Mutations in a nanobody directed at an archaeal tyrosine–tRNA ligase

A loop tyrosine marked out the site on the target, an archaeal tyrosine–tRNA ligase, in a patch that also held a helical leucine, an aspartate and several basic residues. All structures and effects on binding below are computed estimates, not measurements.

Target: MDVKVSSKMSKSKPHTSIFIHDDEHVIREKMRRAWCPESIDGNPVLEIARYIIFHEFKEFIVDRPAKYGGSITFASYKELEEAYASKRLHALDLKNAVALYLNKIVEPVREYFKNRKEIMEVLAKQQ

Starting nanobody: QVQLQESGGGLVQAGGSLRLSCAASGGTSSIKAVAWFRQAPGKAREFAAGILYVYDVPDYEDSVKGRFTISRDNAKNTMYLQMNSLKPEDTAVYYCAAATRYGDSYKLTESEFDYWGKGTQVTVSS

The two are predicted to dock like this:
Amino acid sequence: MDVKVSSKMSKSKPHTSIFIHDDEHVIREKMRRAWCPESIDGNPVLEIARYIIFHEFKEFIVDRPAKYGGSITFASYKELEEAYASKRLHALDLKNAVALYLNKIVEPVREYFKNRKEIMEVLAKQQ
Amino acid sequence: QVQLQESGGGLVQAGGSLRLSCAASGGTSSIKAVAWFRQAPGKAREFAAGILYVYDVPDYEDSVKGRFTISRDNAKNTMYLQMNSLKPEDTAVYYCAAATRYGDSYKLTESEFDYWGKGTQVTVSS
């Protein structure tokens, strides 16, 4: 199952696809490369937060070191959007937190198929 | 695009001081982070000091904390490393580095930096 990072659903823009087999390192590298402007309009990283993360979670926590402003909890996409627009959050903060939450979504699916593959291999060898 | 040039290296006695400079040119408005890395003979290149521009808070490797001070002069597009109380183990080639995109990590690791100077030698004699 693939999760694509896309701005405004435009087919003319580059995409970053997150695959269910991507480990956390790969997800973070893809997020590092993702276009994340200061603007709200067409920001693909904000679109992931809006349509995927806030669909799956009631809260979105941006956990940053105290020297960089400390943790912030957002109870809705609107709160997140307002913080980003007012520059209380920066692209680094957003990318870091989105990468973490994408891994939270993908990790249990990844582990499910890993365990099922191992089980199928054991069953096949018993024949 | 971004070009970096270090200067200020040289030979200094233990306990002495040096100030390194890193002049940046070409697309400097896009710089989001700067850092000094150092490579001692026979060792891997390691982080010494750096700044994420949006936070403007210096970060230091533990062994240099309190002795080194990173600063920048935006009008001159120049970063500095003031090195005080130098020790023989500070002997290394010092590289300035710049990144033009924010990553997904607060760590200032070598892989986050796309532009590098050629390095300047610092030798601390005992």

Residues are numbered sequentially along each chain, not by an antibody scheme. Each round mutated the incumbent, the best design so far, which was initially the starting nanobody.

Round 1. For the Tyr55Gln variant, predicted affinity fell far below the incumbent's. In the binder's CDR2, Tyr55 had rested against target Tyr68 and His90 and hydrogen-bonded to target Asp93. The variant could not be placed reliably. Glutamine can donate a hydrogen bond, but presumably could not replace the ring.

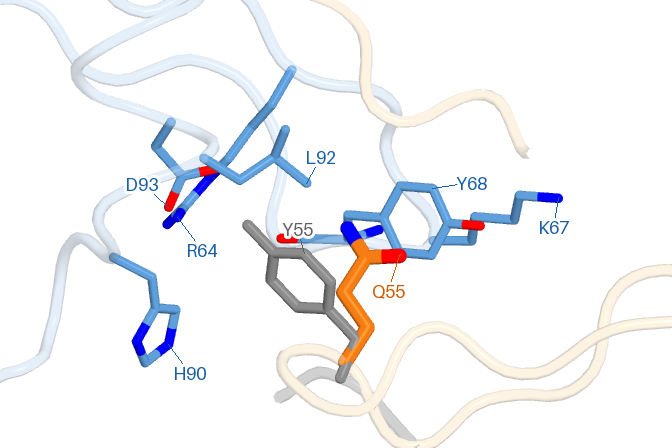
Tyr55Gln laid onto the earlier pose near target Tyr68, His90 and Asp93, with the old side chain gray, the new one orange and target residues blue. The close-ups each come from a single predicted structure, whose polar contacts are dashed; the text goes by what most predictions agree on, which may be fewer bonds.

Round 2. The binder with Tyr55Pro was a much weaker predicted hit than the incumbent, and had no dependable pose. Proline lacks both the aromatic face and the hydroxyl, and may also have constrained the loop.

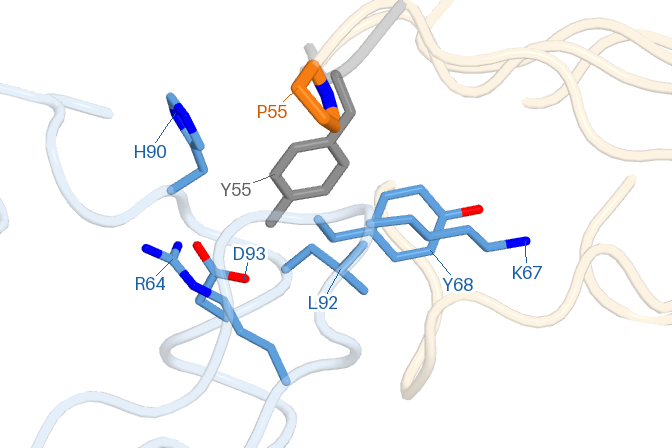
Tyr55Pro laid onto the earlier pose near target Tyr68, His90 and Asp93.

Round 3. Tyr102Asn gave an about equivalent predicted binder, and the incumbent stayed. This CDR3 tyrosine had leaned on target Leu92, whereas asparagine only grazed target Arg32 and Lys95. Binder Asp104 also lost its salt bridge to target Arg28 and its packing against Arg28 and Lys95. These contacts therefore seemed dispensable.

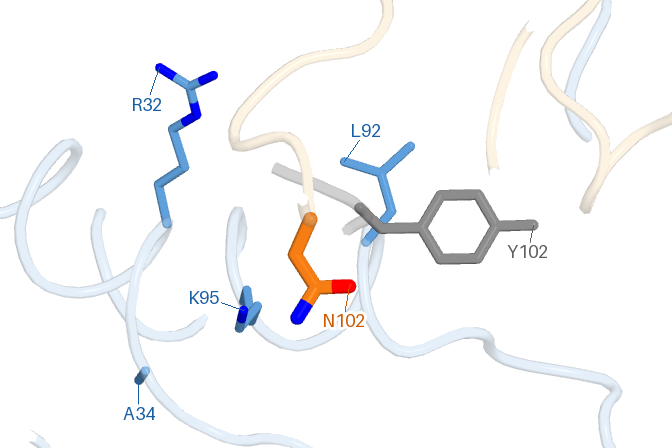
Tyr102Asn with target Arg32, Leu92 and Lys95.

Round 4. With Tyr55Arg, predicted affinity dropped steeply, and no convincing complex emerged. Arginine might in principle pair with target Asp93, but its flexible, charged side chain was apparently no substitute for a ring against target Tyr68 and His90.

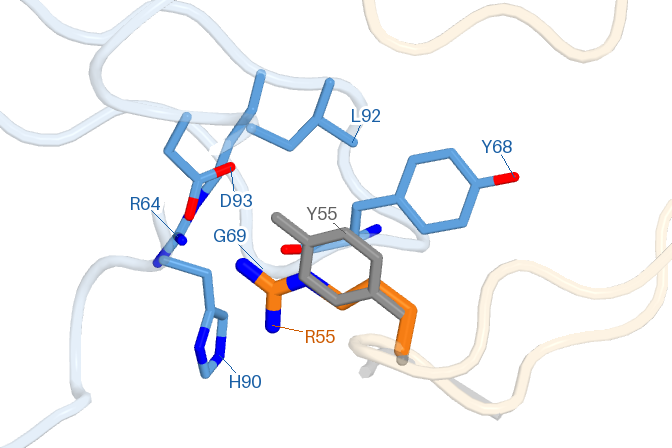
Tyr55Arg laid onto the earlier pose near target Tyr68, His90 and Asp93.

Round 5. For Tyr55Thr/Asp104Asn, computed affinity fell far below the incumbent's, and the pose became uncertain. Threonine removed the CDR2 ring, while asparagine removed the CDR3 charge that had paired with target Arg28. Given the earlier rounds, losing Tyr55 could have sufficed, so the effect of Asn104 remained unknown.

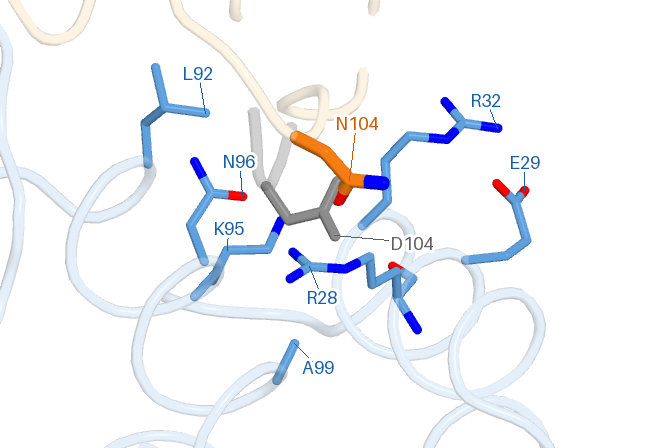
Asp104Asn with target Arg28, Arg32 and Lys95.

Round 6. The binder with Tyr106Thr was a far weaker predicted hit. In CDR3, Tyr106 had nestled among target Arg64, Pro65, Tyr68, Leu92, Asp93 and Asn96, hydrogen-bonding to Asp93. The variant had no reliable placement. Threonine retains a hydroxyl but was probably too short to fill this space or reach the aspartate.

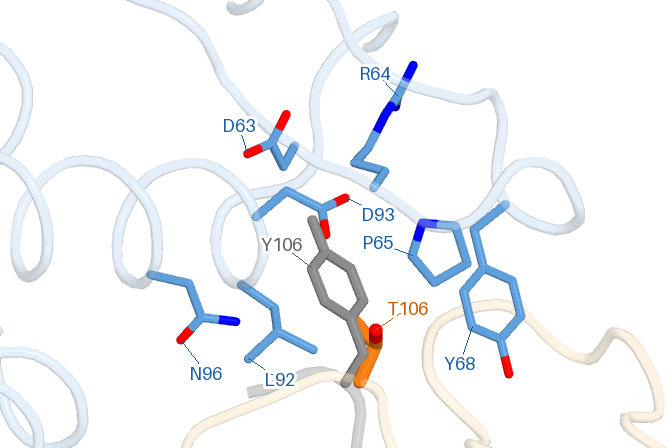
Tyr106Thr with target Arg64, Pro65, Tyr68, Leu92 and Asp93.

Round 7. Tyr55Glu made the nanobody a much poorer predicted binder, without a settled pose. It replaced a donor to target Asp93 with a like charge. Since neutral and positive replacements had also fared badly, loss of the tyrosine itself was the simpler explanation.

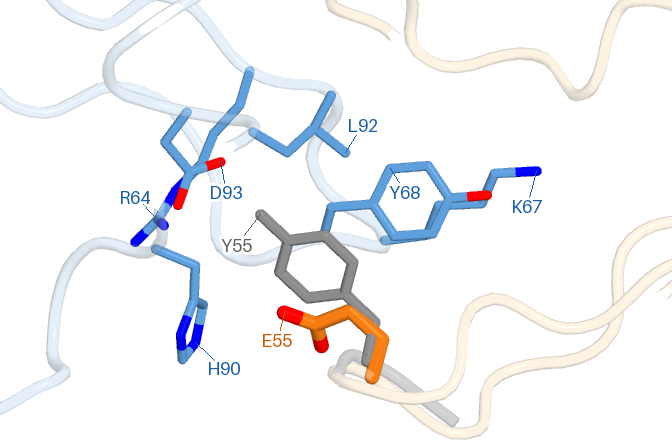
Tyr55Glu laid onto the earlier pose near target Tyr68, His90 and Asp93.

Round 8. With Leu52Val/Tyr55Arg, modelled affinity fell sharply, and the complex was poorly defined. Valine shortened a CDR2 side chain that had lain against target Tyr68 and Leu92. Tyr55Arg had already caused a large predicted loss alone, so this round revealed little about valine.

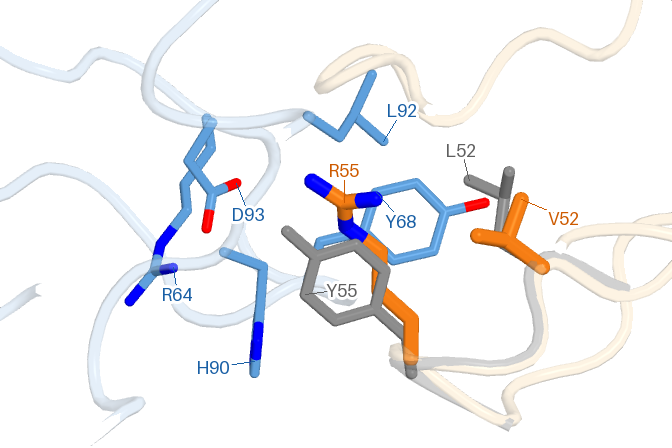
Leu52Val/Tyr55Arg laid onto the earlier pose near target Tyr68, His90, Leu92 and Asp93.

Round 9. For Ser105Phe/Tyr106Leu, predicted affinity was far below the incumbent's, with no trustworthy pose. Binder Ser105 had only brushed target Leu92 and Asn96. Leucine kept position 106 hydrophobic but could not hydrogen-bond to target Asp93. That was a plausible cause, although the added bulk at 105 may have contributed.

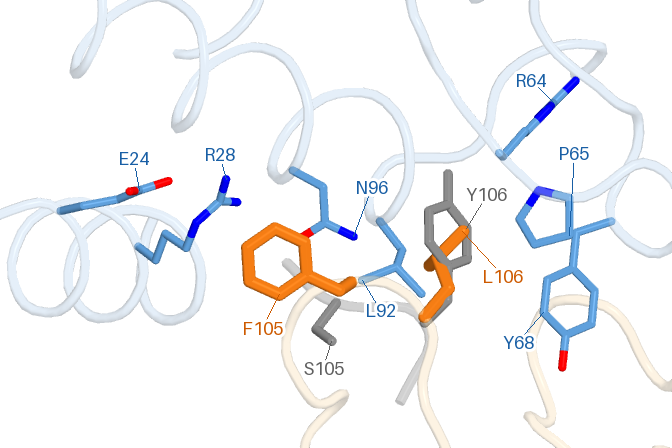
Ser105Phe/Tyr106Leu with target Arg64, Tyr68, Leu92 and Asn96.

Round 10. The binder with Leu52Ser was a much weaker predicted hit and could not be positioned with confidence. Small, polar serine probably left target Tyr68 and Leu92 uncovered, suggesting that position 52 needed hydrophobic bulk.

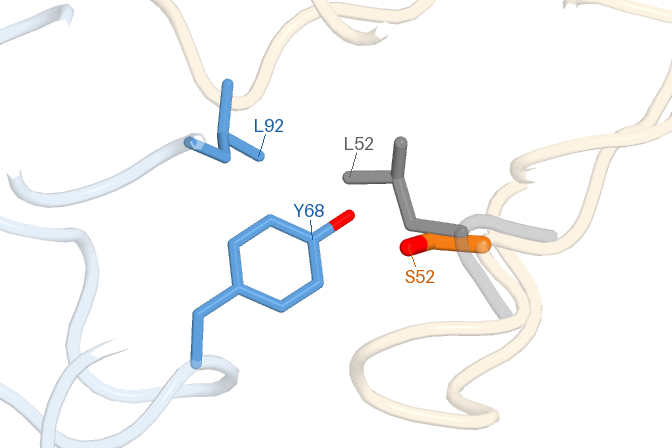
Leu52Ser laid onto the earlier pose near target Tyr68 and Leu92.

Round 11. Arg101Tyr left the nanobody a roughly equivalent predicted binder and was not kept. In CDR3, Arg101 had placed a positive charge near target Arg32. Tyrosine hydrogen-bonded to that residue instead, and binder Tyr55 gained a hydrogen bond to target Arg64. These favorable-looking contacts did not explain the level outcome.

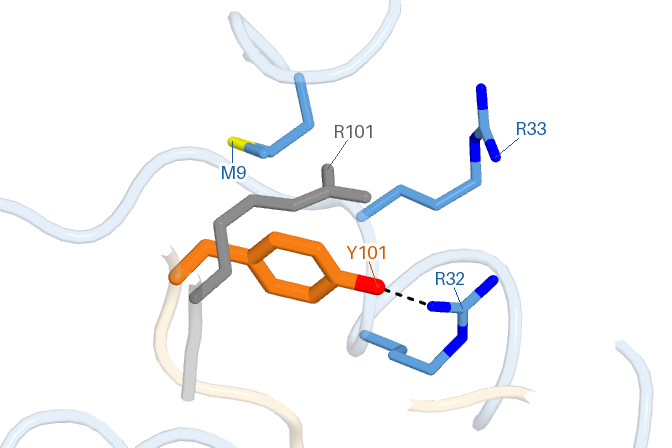
Arg101Tyr with target Met9, Arg32 and Arg33.

Round 12. With Val57Tyr/Tyr106Asp, expected affinity dropped heavily, and no clear pose remained. Val57, in CDR2, had made only glancing contact with target Lys67 and Tyr68. Aspartate at 106 removed the ring and introduced a charge likely to repel target Asp93. It was the likelier cause, though neither mutation was tested alone.

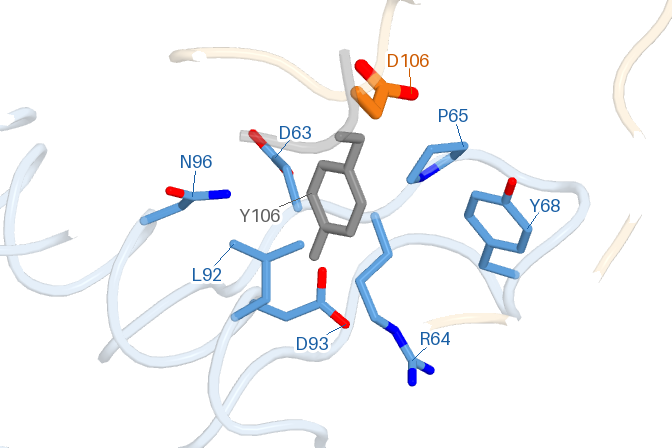
Tyr106Asp with target Arg64, Tyr68, Leu92 and Asp93.

Round 13. For Asp104Ser, predicted affinity rose, and the variant became the incumbent. Serine gave up the salt bridge to target Arg28 but kept the hydrogen bond from its own backbone and added one to the backbone of Arg28. It fitted against target Met31, Arg32 and Lys95. Binder Tyr55 gained a hydrogen bond to target Arg64 and packing against Asp93, while binder Tyr102 shifted from target Leu92 to Ala91. The smaller, neutral residue may have let CDR3 sit more snugly against the helices.

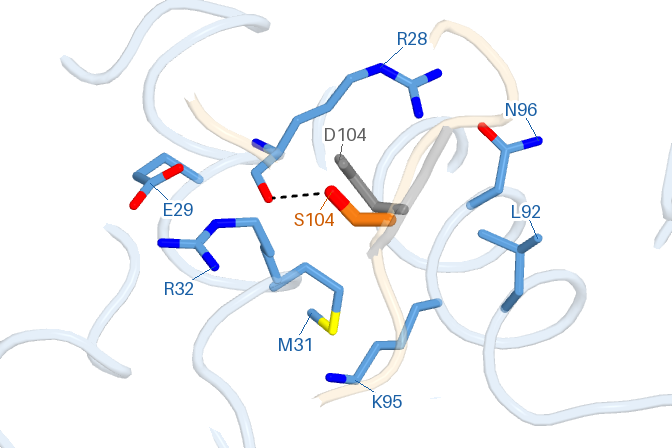
Asp104Ser with target Arg28, Met31, Arg32 and Lys95.

Round 14. The binder with Leu52His/Gly103Pro was a far weaker predicted hit than the new incumbent, and its placement was unresolved. Histidine brought polarity to the contact with target Tyr68 and Leu92. Proline stiffened CDR3 where glycine had skimmed target Arg32, Leu92 and Lys95. Either could have been responsible.

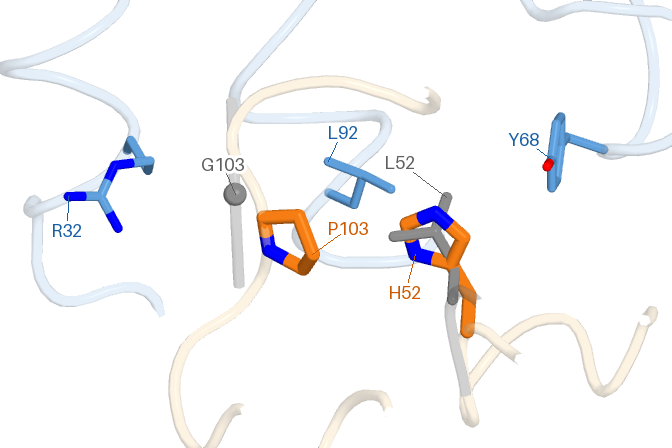
Leu52His/Gly103Pro with target Arg32, Tyr68 and Leu92.

Round 15. Leu52Phe yielded a predicted binder about equal to the incumbent, which stayed in place. Like leucine, phenylalanine covered target Tyr68 and Leu92, although binder Tyr55 lost its hydrogen bond to target Arg64. Either large hydrophobic side chain appeared to suit this spot.

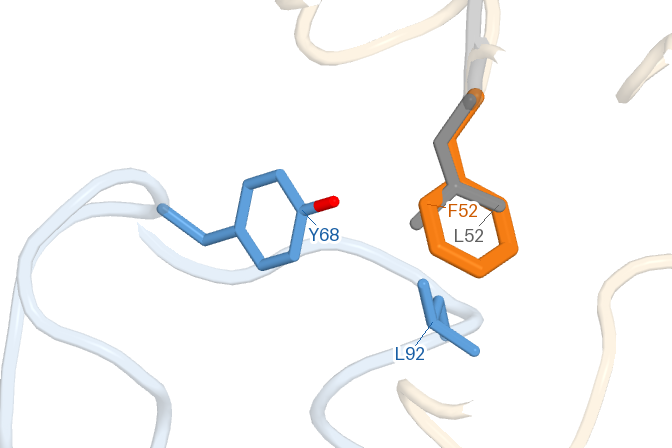
Leu52Phe with target Tyr68 and Leu92.

Round 16. With Arg101Val/Tyr106Met, computed affinity fell greatly, leaving no credible pose. Valine removed the like charge beside target Arg32, while methionine offered neither a ring nor a hydroxyl for target Asp93. Position 101 had tolerated an earlier change, so suspicion fell on position 106, without proof.

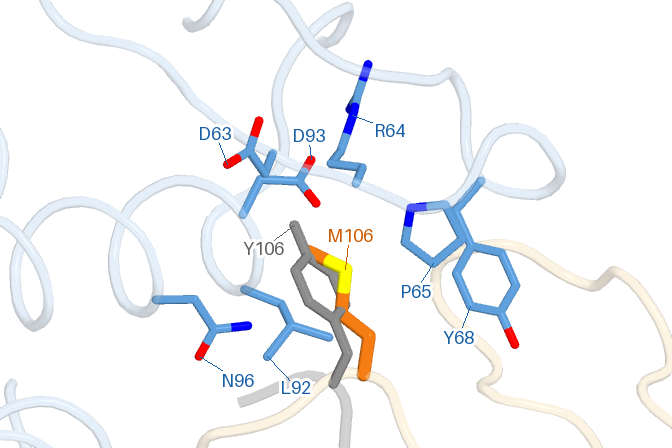
Tyr106Met with target Arg64, Tyr68, Leu92 and Asp93.

Round 17. For Leu52Phe/Lys107Glu, predicted affinity rose, and both mutations joined Ser104 in the incumbent. Phe52 again lay against target Tyr68 and Leu92, and binder Tyr55 gained contact with Leu92. Since Leu52Phe alone had been neutral, the gain appeared to require Lys107Glu, alone or in combination. Neither residue at this CDR3 position held a steady target contact, so the contacts did not explain its role. Charge reversal may have suited the basic site from a distance.

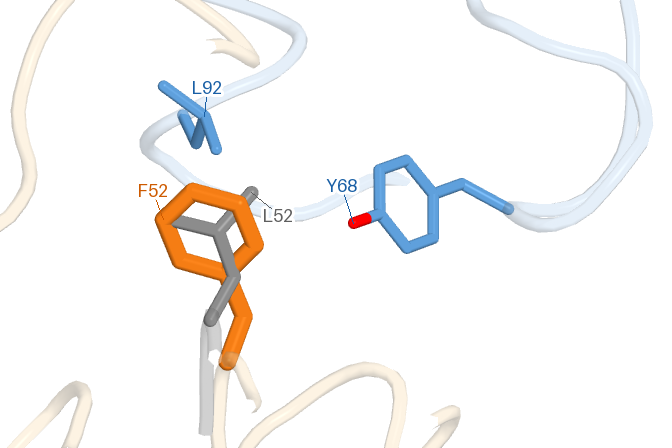
Leu52Phe with target Tyr68 and Leu92.

Round 18. The binder with Tyr106Arg was a much weaker predicted hit than the incumbent, and no stable placement was found. Despite its length and potential to pair with target Asp93, arginine apparently could not reproduce the ring's fit among target Arg64, Pro65, Tyr68 and Leu92.

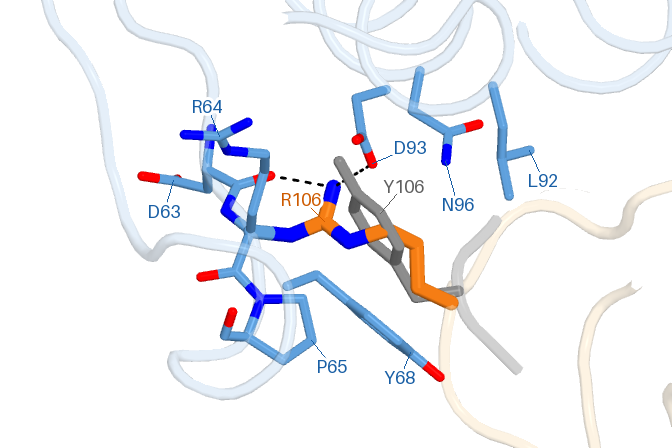
Tyr106Arg with target Arg64, Pro65, Tyr68, Leu92 and Asp93.

The best design carried Leu52Phe/Asp104Ser/Lys107Glu. It was predicted to bind far better than the starting nanobody, with moderate confidence in the modelled interface.

Final nanobody: QVQLQESGGGLVQAGGSLRLSCAASGGTSSIKAVAWFRQAPGKAREFAAGIFYVYDVPDYEDSVKGRFTISRDNAKNTMYLQMNSLKPEDTAVYYCAAATRYGSSYELTESEFDYWGKGTQVTVSS

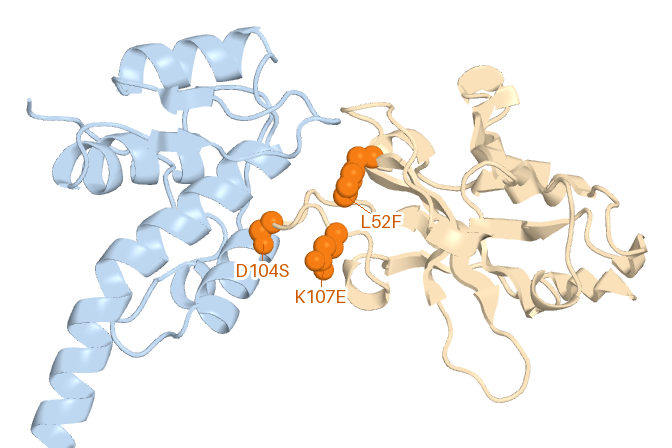
The final complex, with the target pale blue, the binder pale orange and side chains that differ from the start as orange spheres.

Overall, the predictions favored tyrosines at binder positions 55 and 106, both touching target Tyr68 and hydrogen-bonding to target Asp93. Every variant lacking either fared far worse, although no other aromatic residue was tried. They also favored leucine or phenylalanine at 52 over target Tyr68 and Leu92, serine over aspartate at 104 beside target Arg28, and glutamate at 107, at least alongside Phe52. Binder positions 101 and 102 each tolerated a substitution. Binder Val54 against target His90, and the salt bridge from binder Asp59 to target Lys67, were present in the starting and final designs but went untested. The changes to avoid, by these predictions, were a small polar residue at 52 and trading either central tyrosine for a non-aromatic side chain, even one whose charge complemented Asp93.